Designing a minibinder for a Chlamydiia RNA-binding protein

Target, an RNA-binding protein from Chlamydiia: MDLCIGSLPKELNHAELKKLVETHAQVLNAKIICQEGVSRGFGFITVSDDDAQLVIHRLHGQMLGENKLCVKKAHSKRNLPRQVYISKKWREKALEKV

Starting binder: PAEEIVRLIRAGDYADAAEKAAKAIMDGSLAREDDLADVRMEAFRHFENTPEGTEKQDMLYFIISITLNAIQDIIDNS

A model of the two together, with the target as the first chain:
Amino acid sequence: MDLCIGSLPKELNHAELKKLVETHAQVLNAKIICQEGVSRGFGFITVSDDDAQLVIHRLHGQMLGENKLCVKKAHSKRNLPRQVYISKKWREKALEKV
Amino acid sequence: PAEEIVRLIRAGDYADAAEKAAKAIMDGSLAREDDLADVRMEAFRHFENTPEGTEKQDMLYFIISITLNAIQDIIDNS
Repeated sequence: MDLCIGSLPKELNHAELKKLVETHAQVLNAKIICQEGVSRGFGFITVSDDDAQLVIHRLHGQMLGENKLCVKKAHSKRNLPRQVYISKKWREKALEKV
Repeated sequence: PAEEIVRLIRAGDYADAAEKAAKAIMDGSLAREDDLADVRMEAFRHFENTPEGTEKQDMLYFIISITLNAIQDIIDNS
């Protein structure tokens, strides 16, 4: 399962990101998004499906210096059109309960 | 922050938009469902027009994922 991770210190490299996550789960892959060779402070990590919730639980909201980490599930690119409509559906349901 | 993030996406500054969106979600300044939805929808429009396998598409994909999760959290806690 892929997780998205944001609000990383821009000086944090791939190896340091991998080491940070490996305290909780085996890292199958890690990618930091760079622009012109410079980290933009976000990226993706791959862990087993069984480890995903633990990694989110341990890291999401964790302070790394002044950075409050954002760790969430990465949604499937193939299902994104359906996932984009979910919040509209829930909003319509909330209005119906009024 | 939603208007600024949307403006960054429209300008093609996807990395700046992703950075600001993640920060704004975590510091609470981007917390309204309507604001999150505006950011997500603008990012999705650009995602559809960005070639698969590019860094730019991954930047937009990140924005979509974090805003969708934040919206889901609001729904689950309301």

All structures and binding effects here are computed rather than measured, and they may be mistaken.

Q: What does Q57M, in helix 4 of the starting binder, do?

A: Predicted affinity is about the same. Glutamine and methionine both only graze target K77, so polarity seems to matter little here. The starting design remains the current lead.

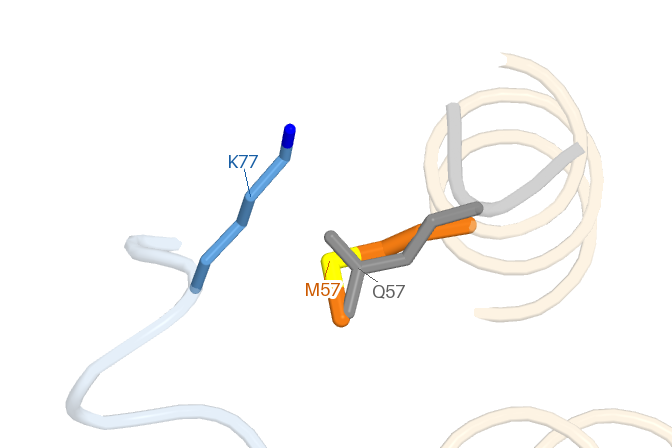
Q57M beside target K77, with the old side chain gray, the new one orange and target residues blue. Dashes in these pictures mark polar contacts in a single prediction; the text counts only contacts that most of the models share.

Q: How does a design with F62I + L68I + I75V, all in helix 4, fare?

A: Predicted affinity is far lower, and no reliable bound structure emerges. In the current lead, binder F62 covers target C4, I5, G6 and F42, binder L68 rests on target H75 and Q83, and binder I75 has no lasting contact. Losing the ring could be costly, but this design cannot separate the three changes.

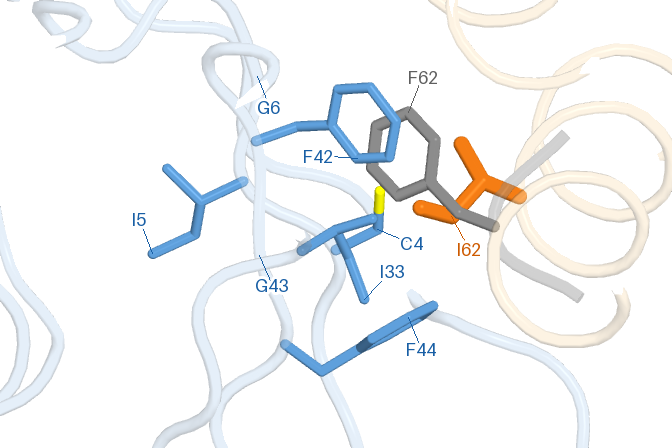
F62I with target C4, I5, G6, I33 and F42 to F44.

Q: What follows from Q72I, late in helix 4?

A: There is little change in predicted affinity. The glutamine has no consistent partner, and isoleucine just brushes target H75. Binder E48 gains a salt bridge to target R82 while binder N69 loses a hydrogen bond to target H75, shifts that may cancel. The change is not kept.

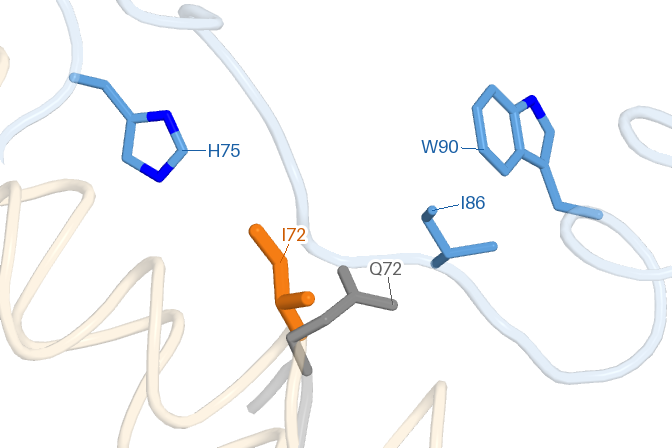
Q72I with target H75, I86 and W90.

Q: What happens with E19D, a shorter acid in helix 2?

A: Predicted affinity holds about level. Glutamate forms salt bridges with target K10 and R40, while aspartate reaches only K10. One bridge apparently suffices, but the current lead keeps E19.

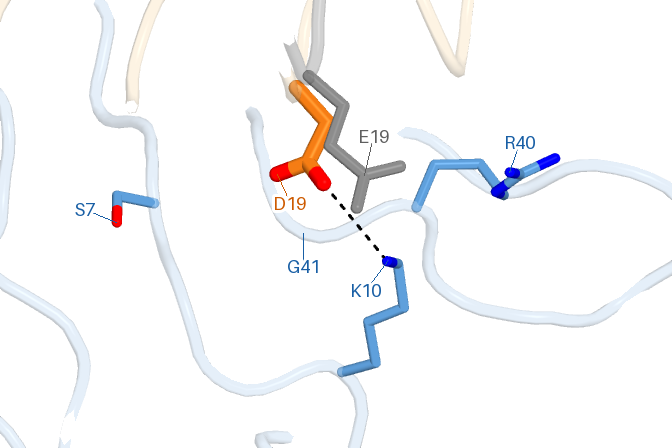
E19D with target S7, K10, R40 and G41.

Q: What is the effect of A15F + E33Y, in helices 2 and 3?

A: The pair has lower predicted affinity. Binder A15 touches target R40, and phenylalanine extends that contact to target I33, C34 and Q35. At binder position 33, a faint touch on target S87 gives way to tyrosine packing against target W90. Binder R40 stops packing on target V84, but the mostly added contacts do not explain the decline.

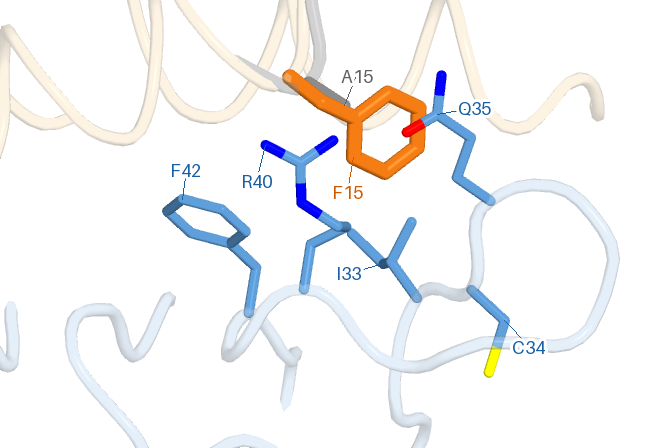
A15F with target I33, C34, Q35, R40 and F42.

Q: How does D16Y + A37E + S65L, spread over helices 2, 3 and 4, compare?

A: Predicted affinity is higher, and this design becomes the current lead. Binder S65 only skims its surroundings, whereas leucine packs against target C4, A74 and H75. Binder Y16 gives up the aspartate's salt bridge to target R40, and binder E37, replacing an unengaged alanine, grazes target Y85. Binder R40 also gains hydrogen bonds to the backbone of target P81 and R82. Filling space with leucine is a plausible cause, though no change is isolated.

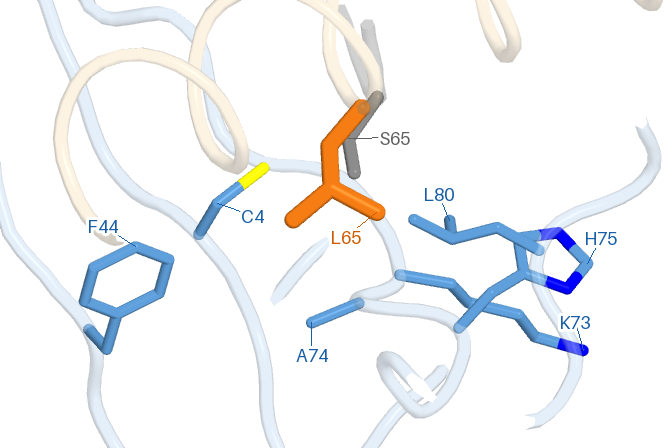
S65L with target C4, F44, K73 to H75 and L80.

Q: What comes of E19Q + D34N + D58F, also in helices 2, 3 and 4?

A: Predicted affinity is much lower, with no dependable model of the complex. In the current lead, binder E19 pairs with target K10 and R40, binder D34 hydrogen-bonds to the backbone of target K88, and binder D58 pairs with target K31 and K77. Removing three acids probably suits this basic surface poorly, though their individual shares are unknown.

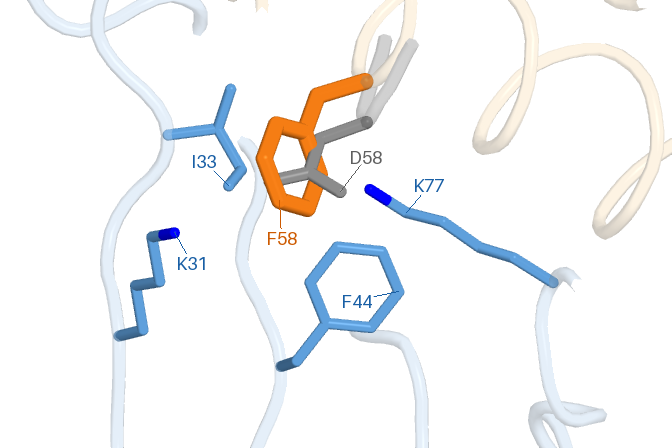
D58F with target K31, I33, F44 and K77.

Q: Where does F44W + N69E, in helices 3 and 4, leave the binder?

A: It leaves predicted affinity lower. Tryptophan keeps the phenylalanine's contacts with target L80 and R82 and adds P81, but binder R40 loses its bond to the P81 backbone. Glutamate still lies against target K72, yet trades the asparagine's hydrogen bond to the target K73 backbone for one to H75. Either lost backbone bond could matter.

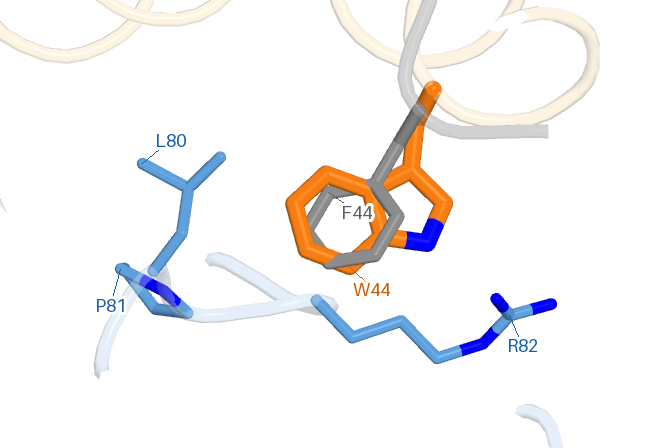
F44W with target L80, P81 and R82.

Q: What does Y16F, in helix 2, do?

A: Predicted affinity is essentially unchanged. Both rings make only glancing contact with target R40, so the hydroxyl appears to add little. The current lead keeps tyrosine.

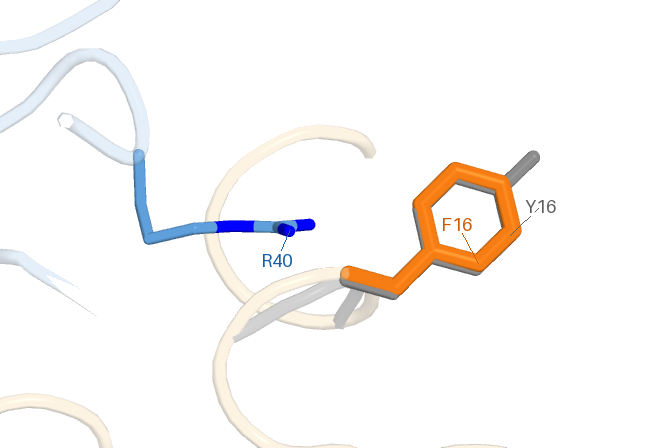
Y16F beside target R40.

Q: How does A22H + Y61L + L65M, in helices 2 and 4, turn out?

A: This design is far lower in predicted affinity. Where binder A22 grazes target S7, histidine hydrogen-bonds to it and packs against target G6, F42 and C70. Binder L61 keeps contact with target F44, K77 and L80 but loses the tyrosine's packing and backbone hydrogen bond at target H75. Binder M65 exchanges target C4 for L80, and binder M26 lets go of target H60 and K68. The histidine's gains may come at the expense of the wider fit.

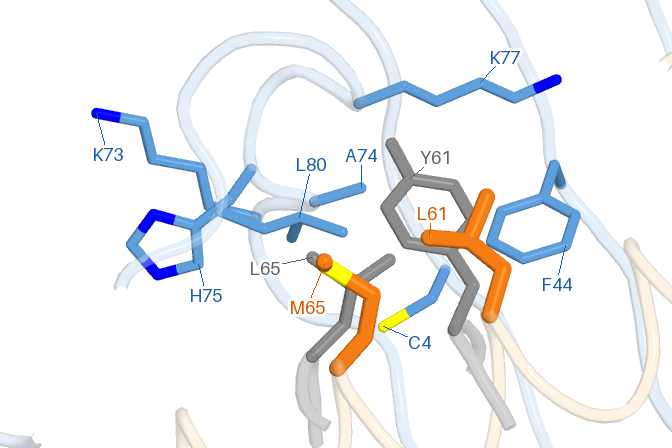
L65M and Y61L with target C4, F44, K73 to H75, K77 and L80.

Q: What is the result of L68R, in helix 4?

A: Predicted affinity comes out lower. Leucine sits against target H75, P81 and V84. Arginine adds a hydrogen bond to H75 but loses V84, and binder E55 loses its salt bridge to target K31. Burying a charge in this largely nonpolar patch probably costs more than the new bond returns.

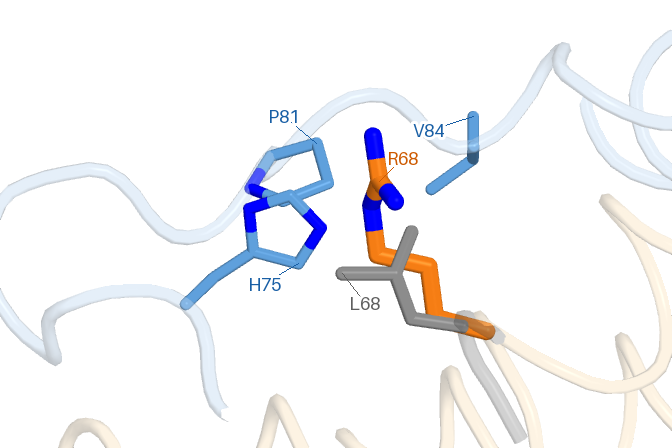
L68R with target H75, P81 and V84.

Q: What happens with K23E + M26F, both in helix 2?

A: Much lower predicted affinity results. Binder M26 reaches target H60, K68, L69 and C70, while phenylalanine retains only K68. Binder position 23 merely loses a light touch on target S7. A rigid ring may fit less well than flexible methionine, although the charge reversal could contribute.

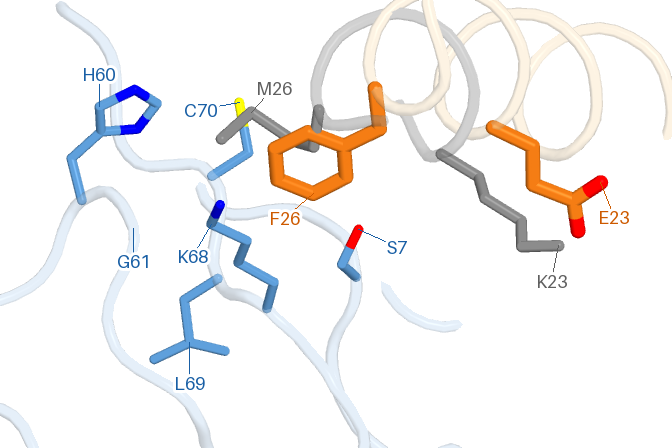
M26F and K23E with target S7, H60, G61 and K68 to C70.

Q: What does F62I do on its own?

A: Predicted affinity is far lower, and the binder has no convincing placement. The phenylalanine lies over target C4, I5, G6 and F42. Glycine has no side chain, so it likely leaves room for a broad ring that the shorter, branched isoleucine cannot fill. This change could by itself account for the earlier result with F62I + L68I + I75V.

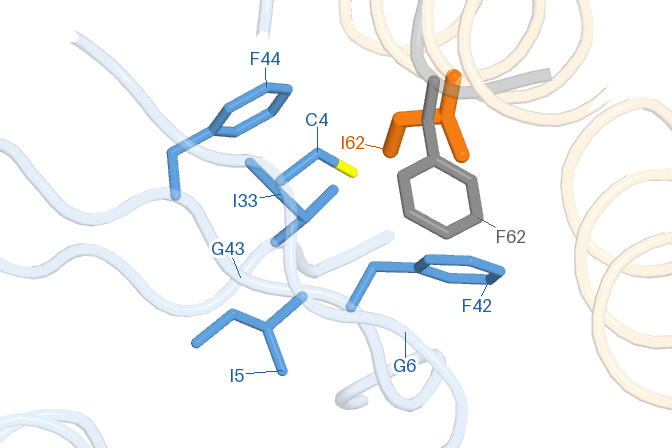
F62I with target C4, I5, G6, I33 and F42 to F44.

Q: How does M59F + Y61R + D73E, all in helix 4, fare?

A: Predicted affinity is again much lower, without a trustworthy bound structure. In the current lead, binder M59 packs against target I33 and F42, binder Y61 against target F44, H75, K77 and L80, and binder D73 pairs with target K72. Arginine near target K77 could be repelled, and both designs replacing Y61 lose heavily, but each includes other changes.

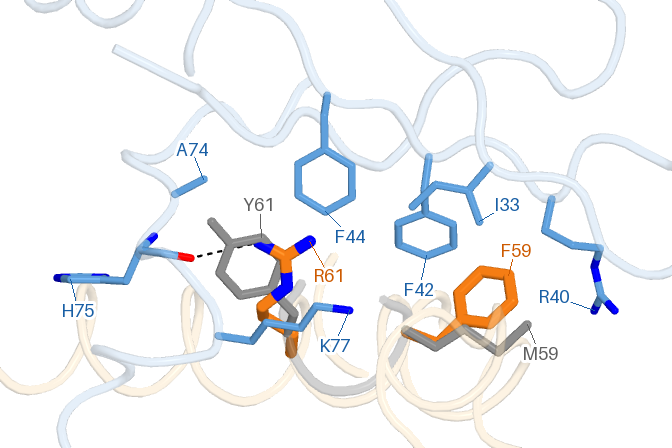
Y61R and M59F with target I33, R40, F42, F44, A74, H75 and K77.

Q: What follows from E33K + F44Y, in helix 3?

A: Predicted affinity stays about where it was. Lysine loses the glutamate's hydrogen bond and packing with target Y85, which binder E37 now rests against. Tyrosine preserves contact with target L80 and R82 and adds a bond to the L80 backbone. The changes may offset each other or both be minor, and neither is kept.

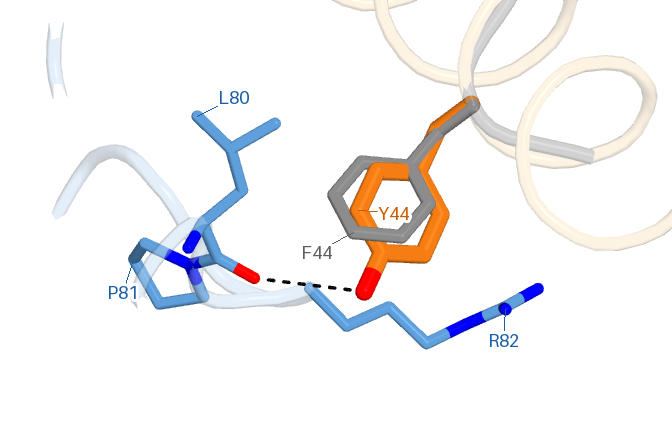
F44Y with target L80, P81 and R82.

Q: What is the effect of Y16T + Q72I, in helices 2 and 4?

A: Predicted affinity is higher, making this the current lead. Threonine hydrogen-bonds to target R40, which tyrosine only grazes. At binder position 72, one faint contact replaces another, target H75 for V84. Q72I alone made little difference in the starting design, so threonine is the likelier contributor, though it is not tested alone.

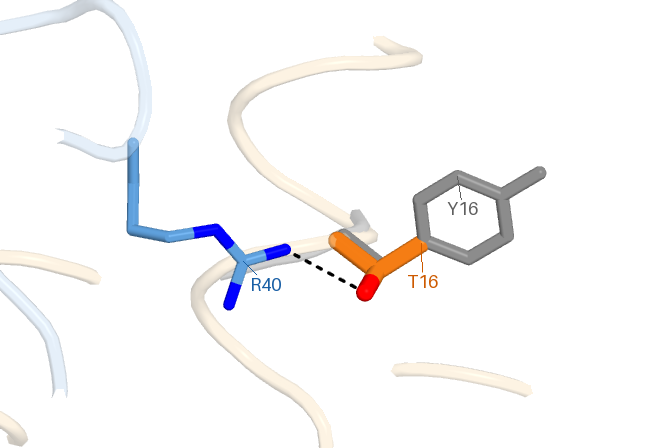
Y16T beside target R40.

Q: What does E55L, early in helix 4, do?

A: It gives higher predicted affinity and joins the current lead. By this point the glutamate only brushes target K31 and C34, although it formed a salt bridge with K31 in the starting design. Leucine packs against target I33, and binder I71 gains contact with target Y85. Nonpolar packing appears to be worth more here than a loosely engaged charge.

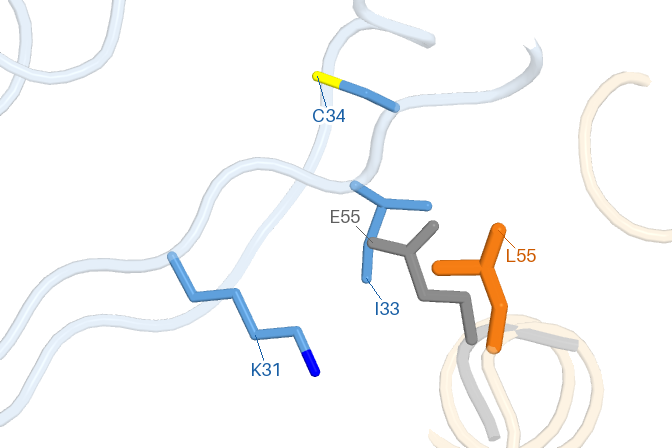
E55L with target K31, I33 and C34.

Q: How does K23L + E48D + N69Q, in helices 2, 3 and 4, compare?

A: Predicted affinity is far lower. Binder L23 contacts target S7 more fully than lysine does, and binder D48 keeps the salt bridge to target R82. Glutamine stays against target K72 but loses the bond to the target K73 backbone, and binder I71 leaves target Y85. N69E lost the same bond, hinting that asparagine's length matters, but the contacts do not fully explain so large a drop.

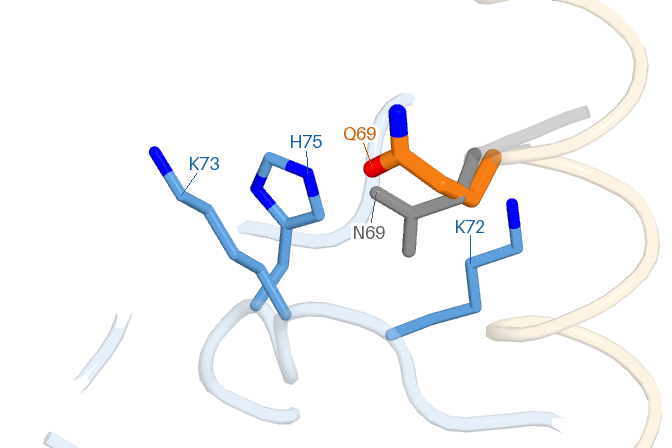
N69Q with target K72, K73 and H75.

Q: What happens with E19K, in helix 2?

A: The result is lower predicted affinity. The salt bridges to target K10 and R40 disappear, lysine finds no stable partner, and binder T16 loses its bond to target R40. Since aspartate was tolerated, negative charge seems more important here than length.

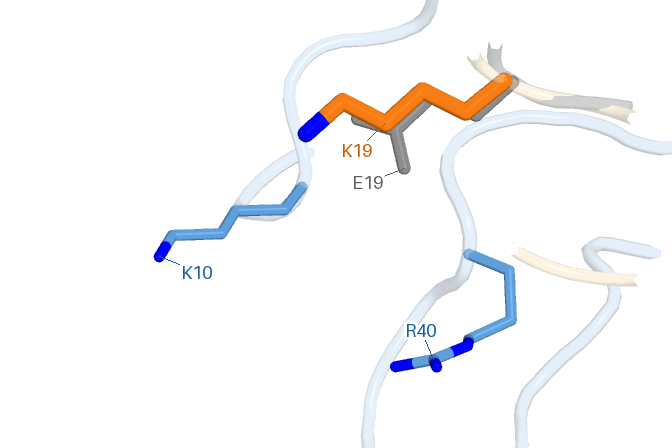
E19K with target K10 and R40.

The best design overall carries D16T + A37E + E55L + S65L + Q72I relative to the start. Its predicted affinity is far higher, and its interface is modelled with confidence.

Final binder: PAEEIVRLIRAGDYATAAEKAAKAIMDGSLAREDDLEDVRMEAFRHFENTPEGTLKQDMLYFIILITLNAIIDIIDNS

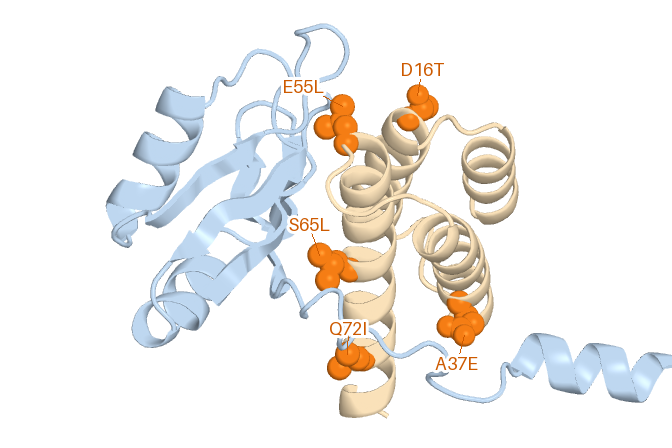
The final complex, with the target pale blue, the binder pale orange and side chains that differ from the start as orange spheres.

The predictions favor a nonpolar core on binder helix 4: phenylalanine at 62 over target C4, I5, G6 and F42, leucine at 55 against target I33, and leucine at 68 by target H75 and P81. Evidence from combined changes also supports binder L65 and Y61 around target H75, flexible M26 by target C70, and phenylalanine or tyrosine at 44 against target L80.

Around that core, they favor an acid at binder position 19 facing target K10 and R40 and, less certainly, T16 bonding to target R40, D58 between target K31 and K77, and N69 reaching the target K73 backbone. They disfavor isoleucine at 62, positive charge at 19 or 68, and stripping several acids at once. Bulkier side chains that add contacts do not reliably bring higher predicted affinity.